# Shaping a minibinder against an S24 family peptidase

The target is an S24 family peptidase from Fructilactobacillus sanfranciscensis. Its site is built mostly from strands: one near the C terminus offers an edge for backbone pairing, while its neighbours present both nonpolar and polar side chains.

Target sequence: MNKQKQLIDKLVVKNGNYFVLSCIDNSMEPTIANGSQVVVHEQPDAENGQIAVVLFEDENTATLKRIKKTKTGVILTSDNSEYEPIILNKDKRGHILGIVKMEMKRF

Starting minibinder, 90 residues: MKYFKAIYISLDGKEHYFEFSDDDDFELDKNLLAVIIYLMAFEVGDPEKPKEYYATFDSDNDEKGKAIDENGNEFSYEFKDNILTIKRIK

Predicted starting complex, target first:
Amino acid sequence: MNKQKQLIDKLVVKNGNYFVLSCIDNSMEPTIANGSQVVVHEQPDAENGQIAVVLFEDENTATLKRIKKTKTGVILTSDNSEYEPIILNKDKRGHILGIVKMEMKRF
Amino acid sequence: MKYFKAIYISLDGKEHYFEFSDDDDFELDKNLLAVIIYLMAFEVGDPEKPKEYYATFDSDNDEKGKAIDENGNEFSYEFKDNILTIKRIK
């Protein structure tokens, strides 16, 4: 299954670099609930500890991951401990599309 | 992480309640306001979900004013006491 199309529900707002995604997995629970909507600020980089939308080149898929910058590279972690970290390197390449700015919850 | 509450008032006068969590660097600006208005209106089943959403605003005031989207839907907004209130006017 192409996870990029399941993760990205592209909503583009003209008034800036924000877009909205529906989160369709539980990899960032409890921080971001499965099925919630997140507002992403489009930008090419993320700081250590931020949650980013990462597009993986070899699979053309995107997911939400927490960024951990180390002296030797970038490690992508999931806040759900059931998911293994992903190391970005020459064999597993990814691009940051933006960072999560908001999560909306309805009551 | 910071939180604010939001109230969306649809055309029929019903109130719908939301909470937004943001990162530590939250600033409410016009671009973000347009996205927030869209999210609440879409969630409550106001007009069909567009793939793109555009709005213009009647002033530079980020805490109170009116927004008009490209379909002519009109909203008032007010951010006061850490509560964002959006009302669909037409």

All structures and outcomes here come from computation, and none has been checked by experiment.

At the start, the binder's second strand pairs with target Glu103, Lys105 and Phe107, and its first helix lies across target Tyr18, Val20, Met102 and Met104. Each trial mutates the reference, meaning the best design so far, and is compared with it. Mutations carry forward only when a variant becomes the reference.

## The paired strand and its neighbours

What does F4W/H16Y, which enlarges rings in the binder's first and second strands, do? The pair is predicted to be neutral. Trp4 rests on target Met102 as Phe4 did, while Tyr16 only grazes target Arg106, to which His16 made a hydrogen bond. Elsewhere, binder Ser21 gains a hydrogen bond to target Glu103 and binder Asp22 leaves Met102, so gains may offset losses.

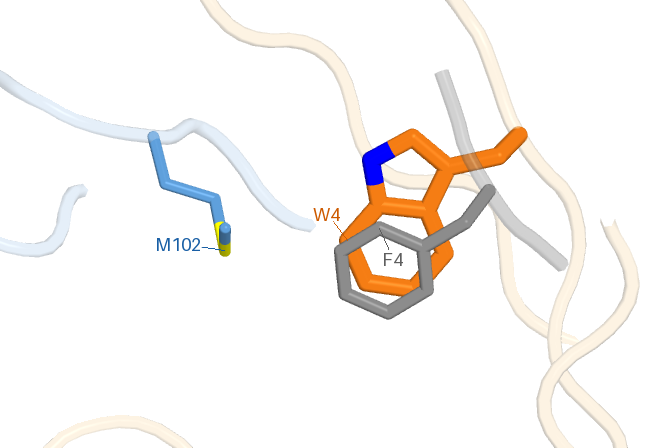
F4W beside target Met102, with the old side chain gray, the new one orange and target residues blue. These views use one predicted model apiece and draw its polar contacts as dashes; some don't hold up in repeat predictions, and the text doesn't count them.

How does F18K/E43Y, spanning the second strand and the helix, fare? Predicted binding is far weaker. Binder Phe18 and Glu43 both lie against target Met104 and Arg106 in the reference, but the variant cannot be placed reliably, so its contacts are unknown. Swapping a packed ring for a charge could be costly, as could removing an acid beside arginine; this trial cannot separate the two.

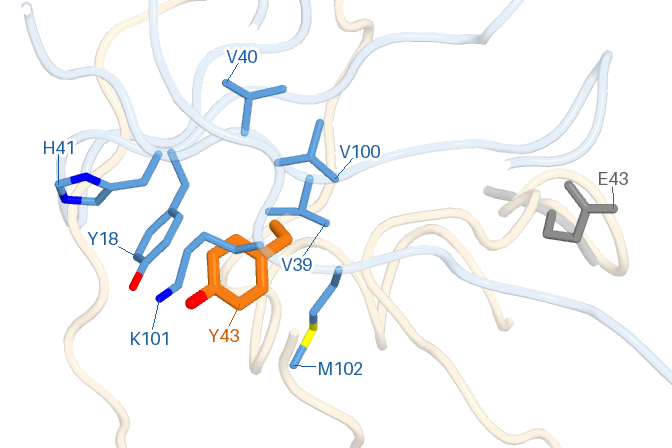
E43Y, with the variant overlaid on the reference pose, and target Tyr18, Val39, His41 and Met102 among the residues drawn.

## The helix and flanking loops

Does E52M, in a binder loop, change anything? It is expected to neither help nor hurt. Glu52 has no lasting target contact, whereas the flexible, nonpolar Met52 leans on target Lys14. However, binder Tyr53 loses its backbone hydrogen bond to that lysine, and binder Asn31 parts from target Asn15.

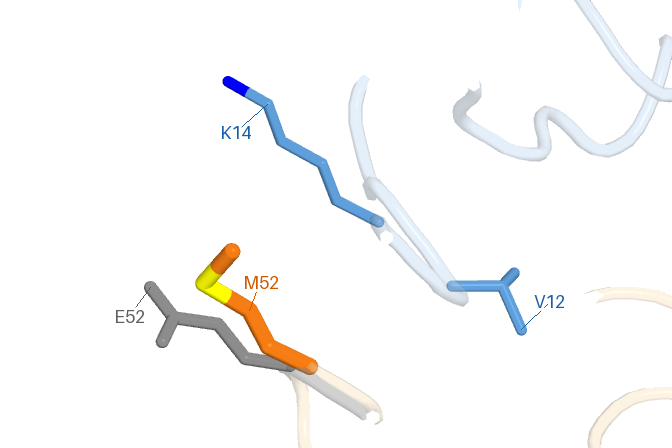
E52M with target Val12 and Lys14.

What if A34R puts a long, charged side chain on the helix? Predicted binding stays about the same. Arg34 settles against target Asn15, which Ala34 hardly reaches, but the contact of binder Asp22 with target Met102 disappears, along with the backbone bond from binder Tyr53 to target Lys14.

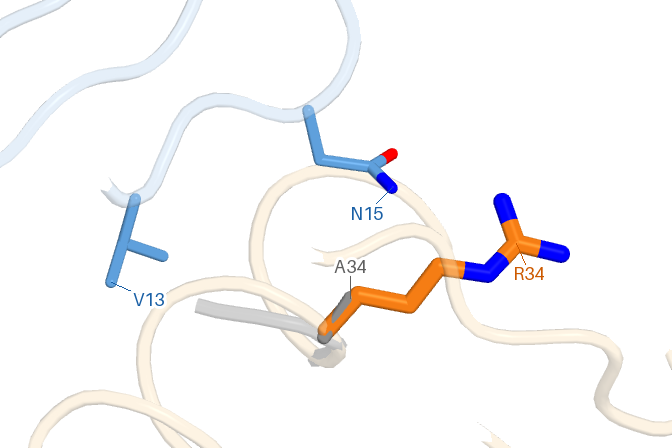
A34R with target Val13 and Asn15.

And V35L, one step along the helix? This mutation is predicted to be neutral. Val35 touches target Val39, while the longer leucine meets target Val13, Tyr18 and Val20 instead. Spreading over more of this nonpolar patch brings no evident advantage.

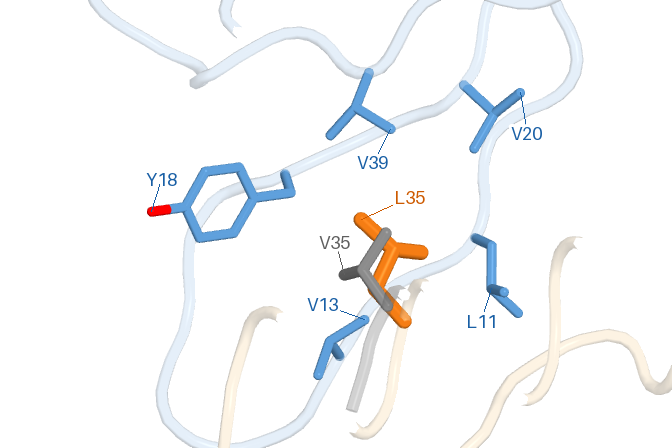
V35L among target Leu11, Val13, Tyr18, Val20 and Val39.

What follows when D23S removes a charge from the loop after the second strand? Little change in binding is expected. Ser23 gives up the salt bridge from Asp23 to target Lys101 but retains the packing and backbone hydrogen bond there, and binder Ser21 adds a hydrogen bond to target Glu103. That salt bridge appears dispensable.

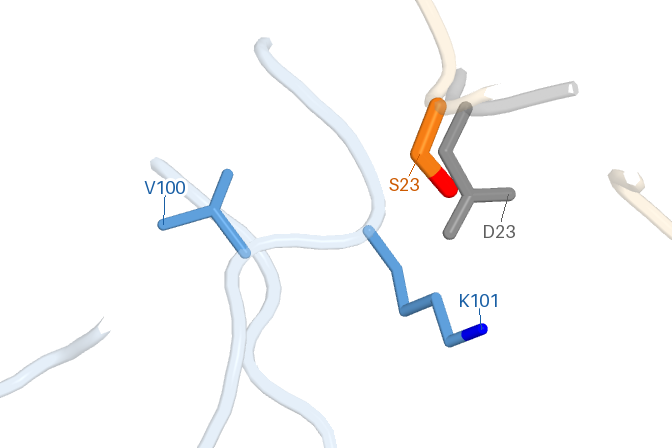
D23S beside target Val100 and Lys101.

How does N31D, turning an amide into an acid early in the helix, compare? It is predicted to boost binding, and the variant becomes the reference. Asn31 lies against target Asn15 and Tyr18; Asp31 keeps Tyr18, meets target Gly16 and hydrogen-bonds to its backbone. A carboxylate is a good acceptor for a backbone NH, which may outweigh the loss of the bond between binder Tyr53 and target Lys14.

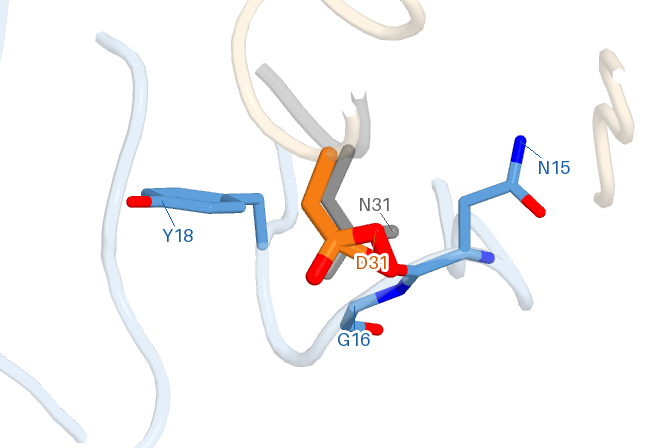
N31D with target Asn15, Gly16 and Tyr18.

## Along the helix face

What is the effect of L39T, a smaller and more polar residue in mid-helix? Predicted binding is essentially unchanged. Leu39 touches target Val20 and Met104, and Thr39 retains only Met104. Binder Glu43 gains a hydrogen bond to target Gln37, perhaps compensating, while binder Val35 shifts from target Val39 to Asn15.

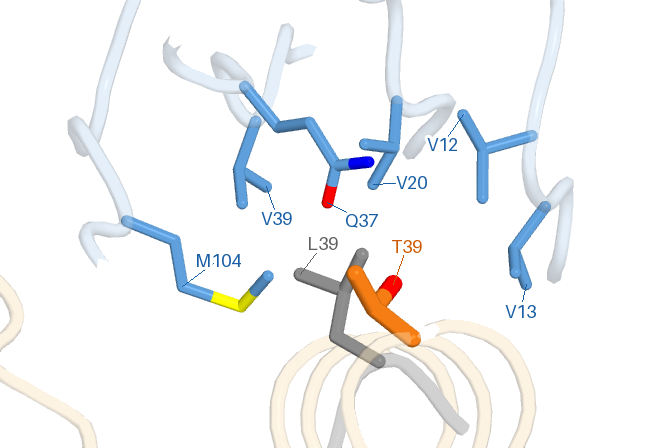
L39T with nearby target residues, including Val20, Gln37 and Met104.

Does it matter if Y38M takes a ring off the helix? The change is predicted to be neutral. Tyr38 only brushes target Leu11, and Met38 finds no consistent partner, so there seems to be little interaction to lose.

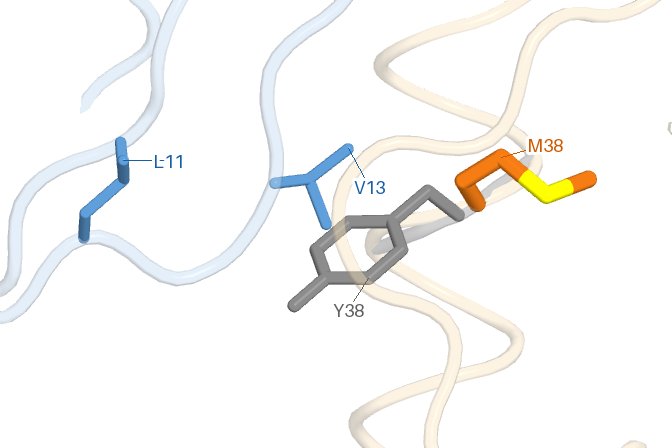
Y38M with target Leu11 and Val13.

What about E19D/D31R, which shortens a strand acid and reverses a helix charge? Together they are expected to hurt. Asp19 preserves the backbone bond to target Lys105 and the contact with target Phe107. Arg31 lies against target Asn15, Gly16 and Tyr18 but lacks the aspartate's hydrogen bond to Gly16. Losing that acceptor is a plausible cause, although neither mutation is tested alone.

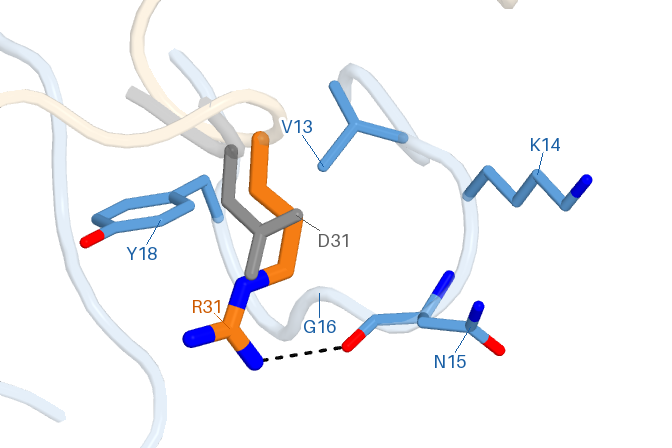
D31R with target Val13, Lys14, Asn15, Gly16 and Tyr18.

How do the helix mutations Y38M/V44Q behave together? No real shift in binding is predicted. This time Met38 reaches target Leu11 and Val20, and Gln44 hydrogen-bonds to target Ser22, whereas Val44 merely skims target Arg106. Against these gains, binder Glu43 loses its backbone hydrogen bond with Arg106.

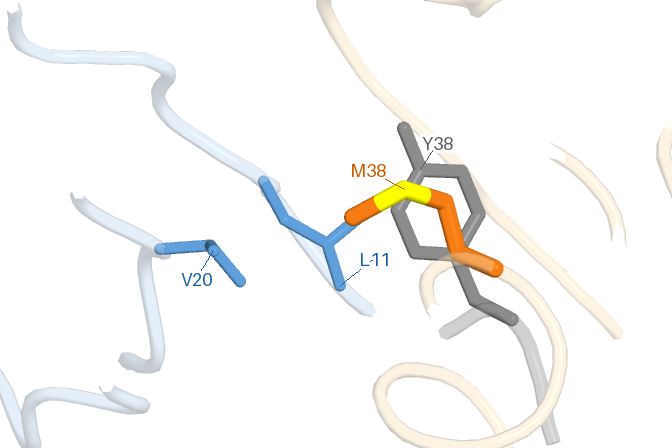
Y38M beside target Leu11 and Val20.

What happens when V35F brings a ring to the helix face? It is predicted to be neutral. Like Val35 in this reference, Phe35 touches target Tyr18 and Val39, and it trades target Val13 for Leu11, Phe19 and Val20. Accommodating it may have a price: binder Glu43 gains a bond to target Gln37, but binder Asp23 loses its salt bridge, and binder Asp31 and Glu43 lose some packing.

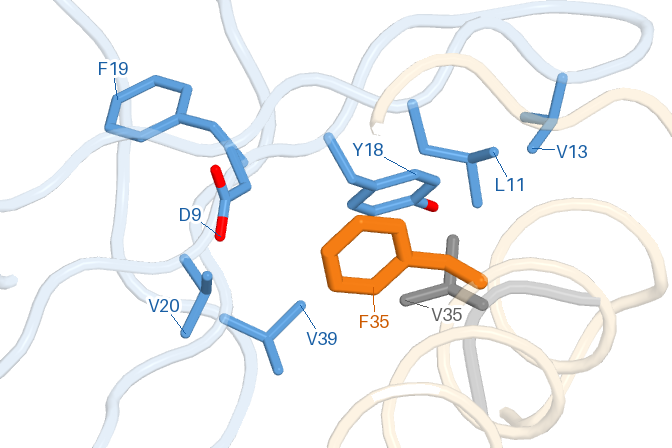
V35F among target residues including Leu11, Tyr18, Phe19, Val20 and Val39.

Where does Y38F/E52D, trimming a helix residue and a loop residue, lead? Predicted binding holds level. The original side chains make only glancing contact with target Leu11 and Lys14, respectively, and neither replacement engages the target steadily. The hydrogen bond from binder Glu43 to target Gln37 appears again.

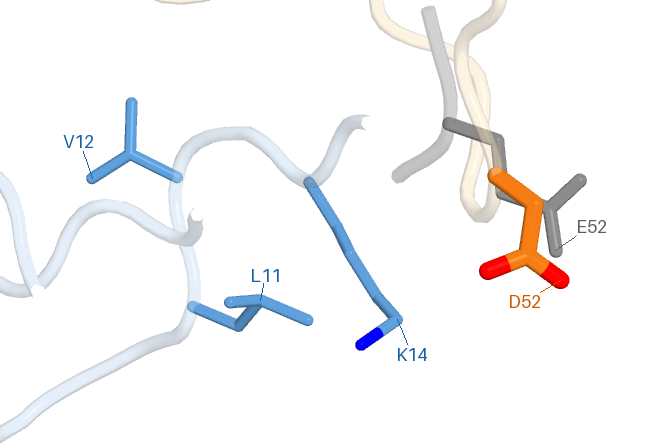
E52D with target Leu11, Val12 and Lys14.

And Y38F by itself? It too is expected to make little difference. Without the hydroxyl, the ring sits more closely against target Leu11, a reasonable nonpolar match that apparently counts for little.

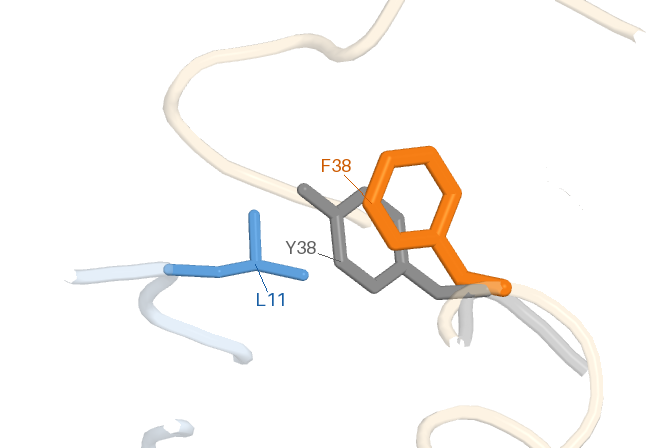
Y38F beside target Leu11.

What comes of D23E/L39A, which lengthens the loop acid and shrinks a helix side chain? The pair is predicted to be beneficial, and both mutations enter the reference. Glu23 makes a backbone hydrogen bond with target Lys101 in place of the Asp23 salt bridge, while Ala39 still touches target Val20 and Met104.

Binder Asp24 and Asp31 gain hydrogen bonds to target Gln50 and Asn15, respectively, and binder Val35 moves from target Val39 to Asn15. The binder may be seated a little differently, but neither mutation can take the credit alone.

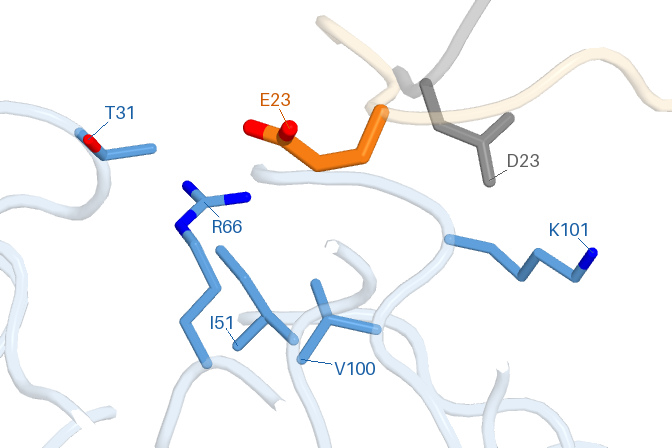
D23E with target Thr31, Ile51, Arg66, Val100 and Lys101.

How does E43Y, late in the helix, fare alone? It is predicted to diminish binding. Tyr43 still lies against target Arg106, but the backbone hydrogen bond there and the hydrogen bond to target Gln37 are gone. A new bond from binder Asp29 to target Tyr18 seems insufficient to replace the glutamate's polar contacts.

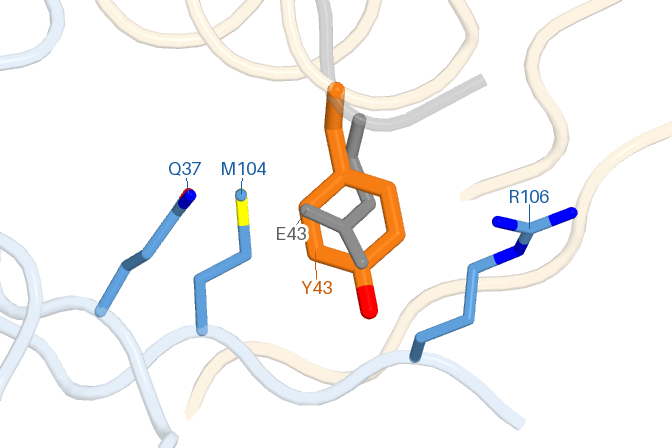
E43Y with target Gln37, Met104 and Arg106.

## The third strand and the loop after the second

Does adding a hydroxyl to the third strand with A55S have an effect? The mutation is predicted to be neutral. Ala55 has no regular target partner and Ser55 scarcely reaches target Asn15, suggesting a peripheral position. Binder Phe26 also picks up a contact with target Lys101.

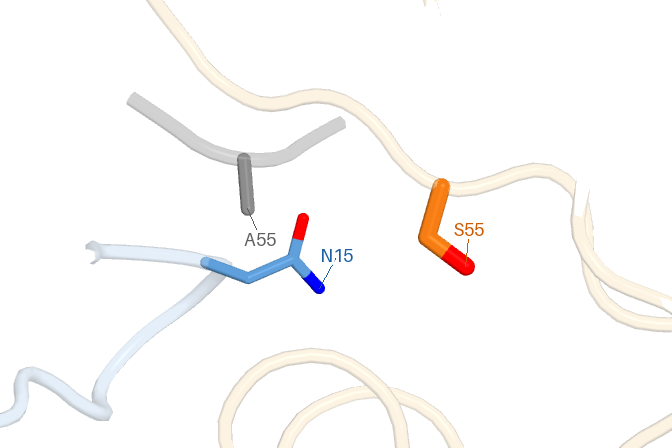
A55S near target Asn15, with the old binder overlaid on the new pose.

What does D22S do just beyond the paired strand? Predicted binding is stronger, and this variant becomes the reference. Asp22 makes only marginal contact with target Lys101 and Met102, whereas Ser22 hydrogen-bonds to the Lys101 backbone and nestles against Met102. A small, uncharged hydroxyl probably fits here more easily than a carboxylate.

The gain comes even though binder Glu23 and Asp24 lose their hydrogen bonds to target Lys101 and Gln50, and Glu23 approaches the like charge of target Asp79.

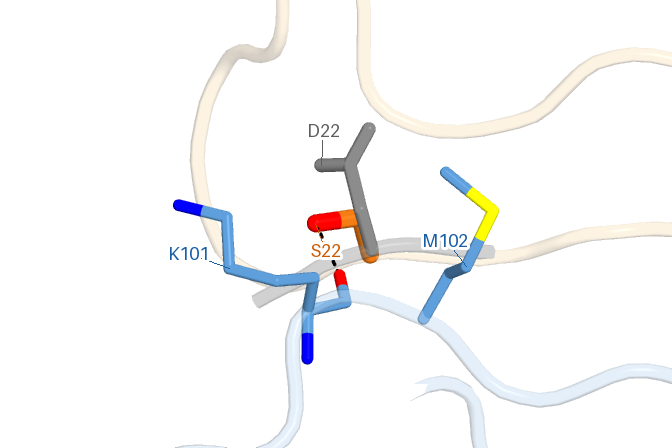
D22S beside target Lys101 and Met102.

And what of E23S, placing another serine next door? It is predicted to be deleterious. In this reference, Glu23 forms a salt bridge with target Arg66, despite the nearby target Asp79; Ser23 only grazes target Lys101. Since D23S is neutral in the starting design, the likely loss is the longer acid's reach to Arg66 in this version of the loop.

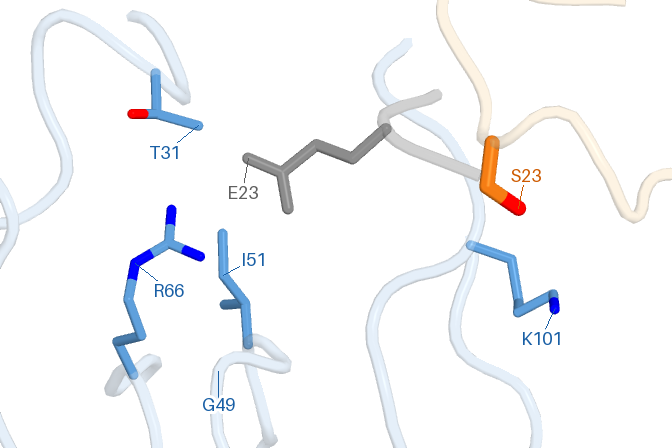
E23S with target Thr31, Gly49, Ile51, Arg66 and Lys101.

## The whole interface

The best design of the series carries D22S/D23E/N31D/L39A. Its predicted binding is far stronger than that of the start, and its interface is modelled with confidence.

Final sequence: MKYFKAIYISLDGKEHYFEFSSEDDFELDKDLLAVIIYAMAFEVGDPEKPKEYYATFDSDNDEKGKAIDENGNEFSYEFKDNILTIKRIK

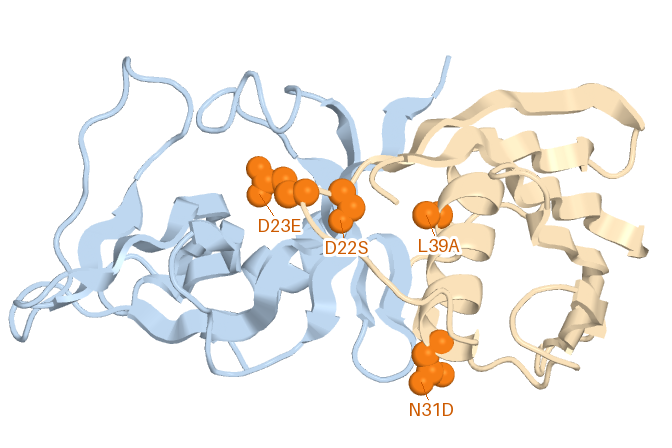
The final complex, with the target pale blue, the binder pale orange and side chains that differ from the start as orange spheres.

The predictions favor a binder whose residues 17, 19 and 21 pair through their backbones with the target's C-terminal stretch. Binder Phe4, Phe18, Phe20, Phe26 and Leu32 provide nonpolar cover for target Met102 and Met104, although their individual contributions are not isolated here.

Around this core, the favored binder side chains are polar: serine at 22 for the backbone of target Lys101, glutamate at 23 for target Arg66, aspartate at 31 for target Asn15 and Gly16, and glutamate at 43 for target Gln37 and Arg106. Valine suffices at binder position 35, as does alanine at 39 alongside Glu23, and the changes tried at 34, 38, 52 and 55 add little.

The predictions argue against tyrosine at binder position 43, serine at 23 once Ser22 is present, and the combinations that put a positive charge at 18 or 31.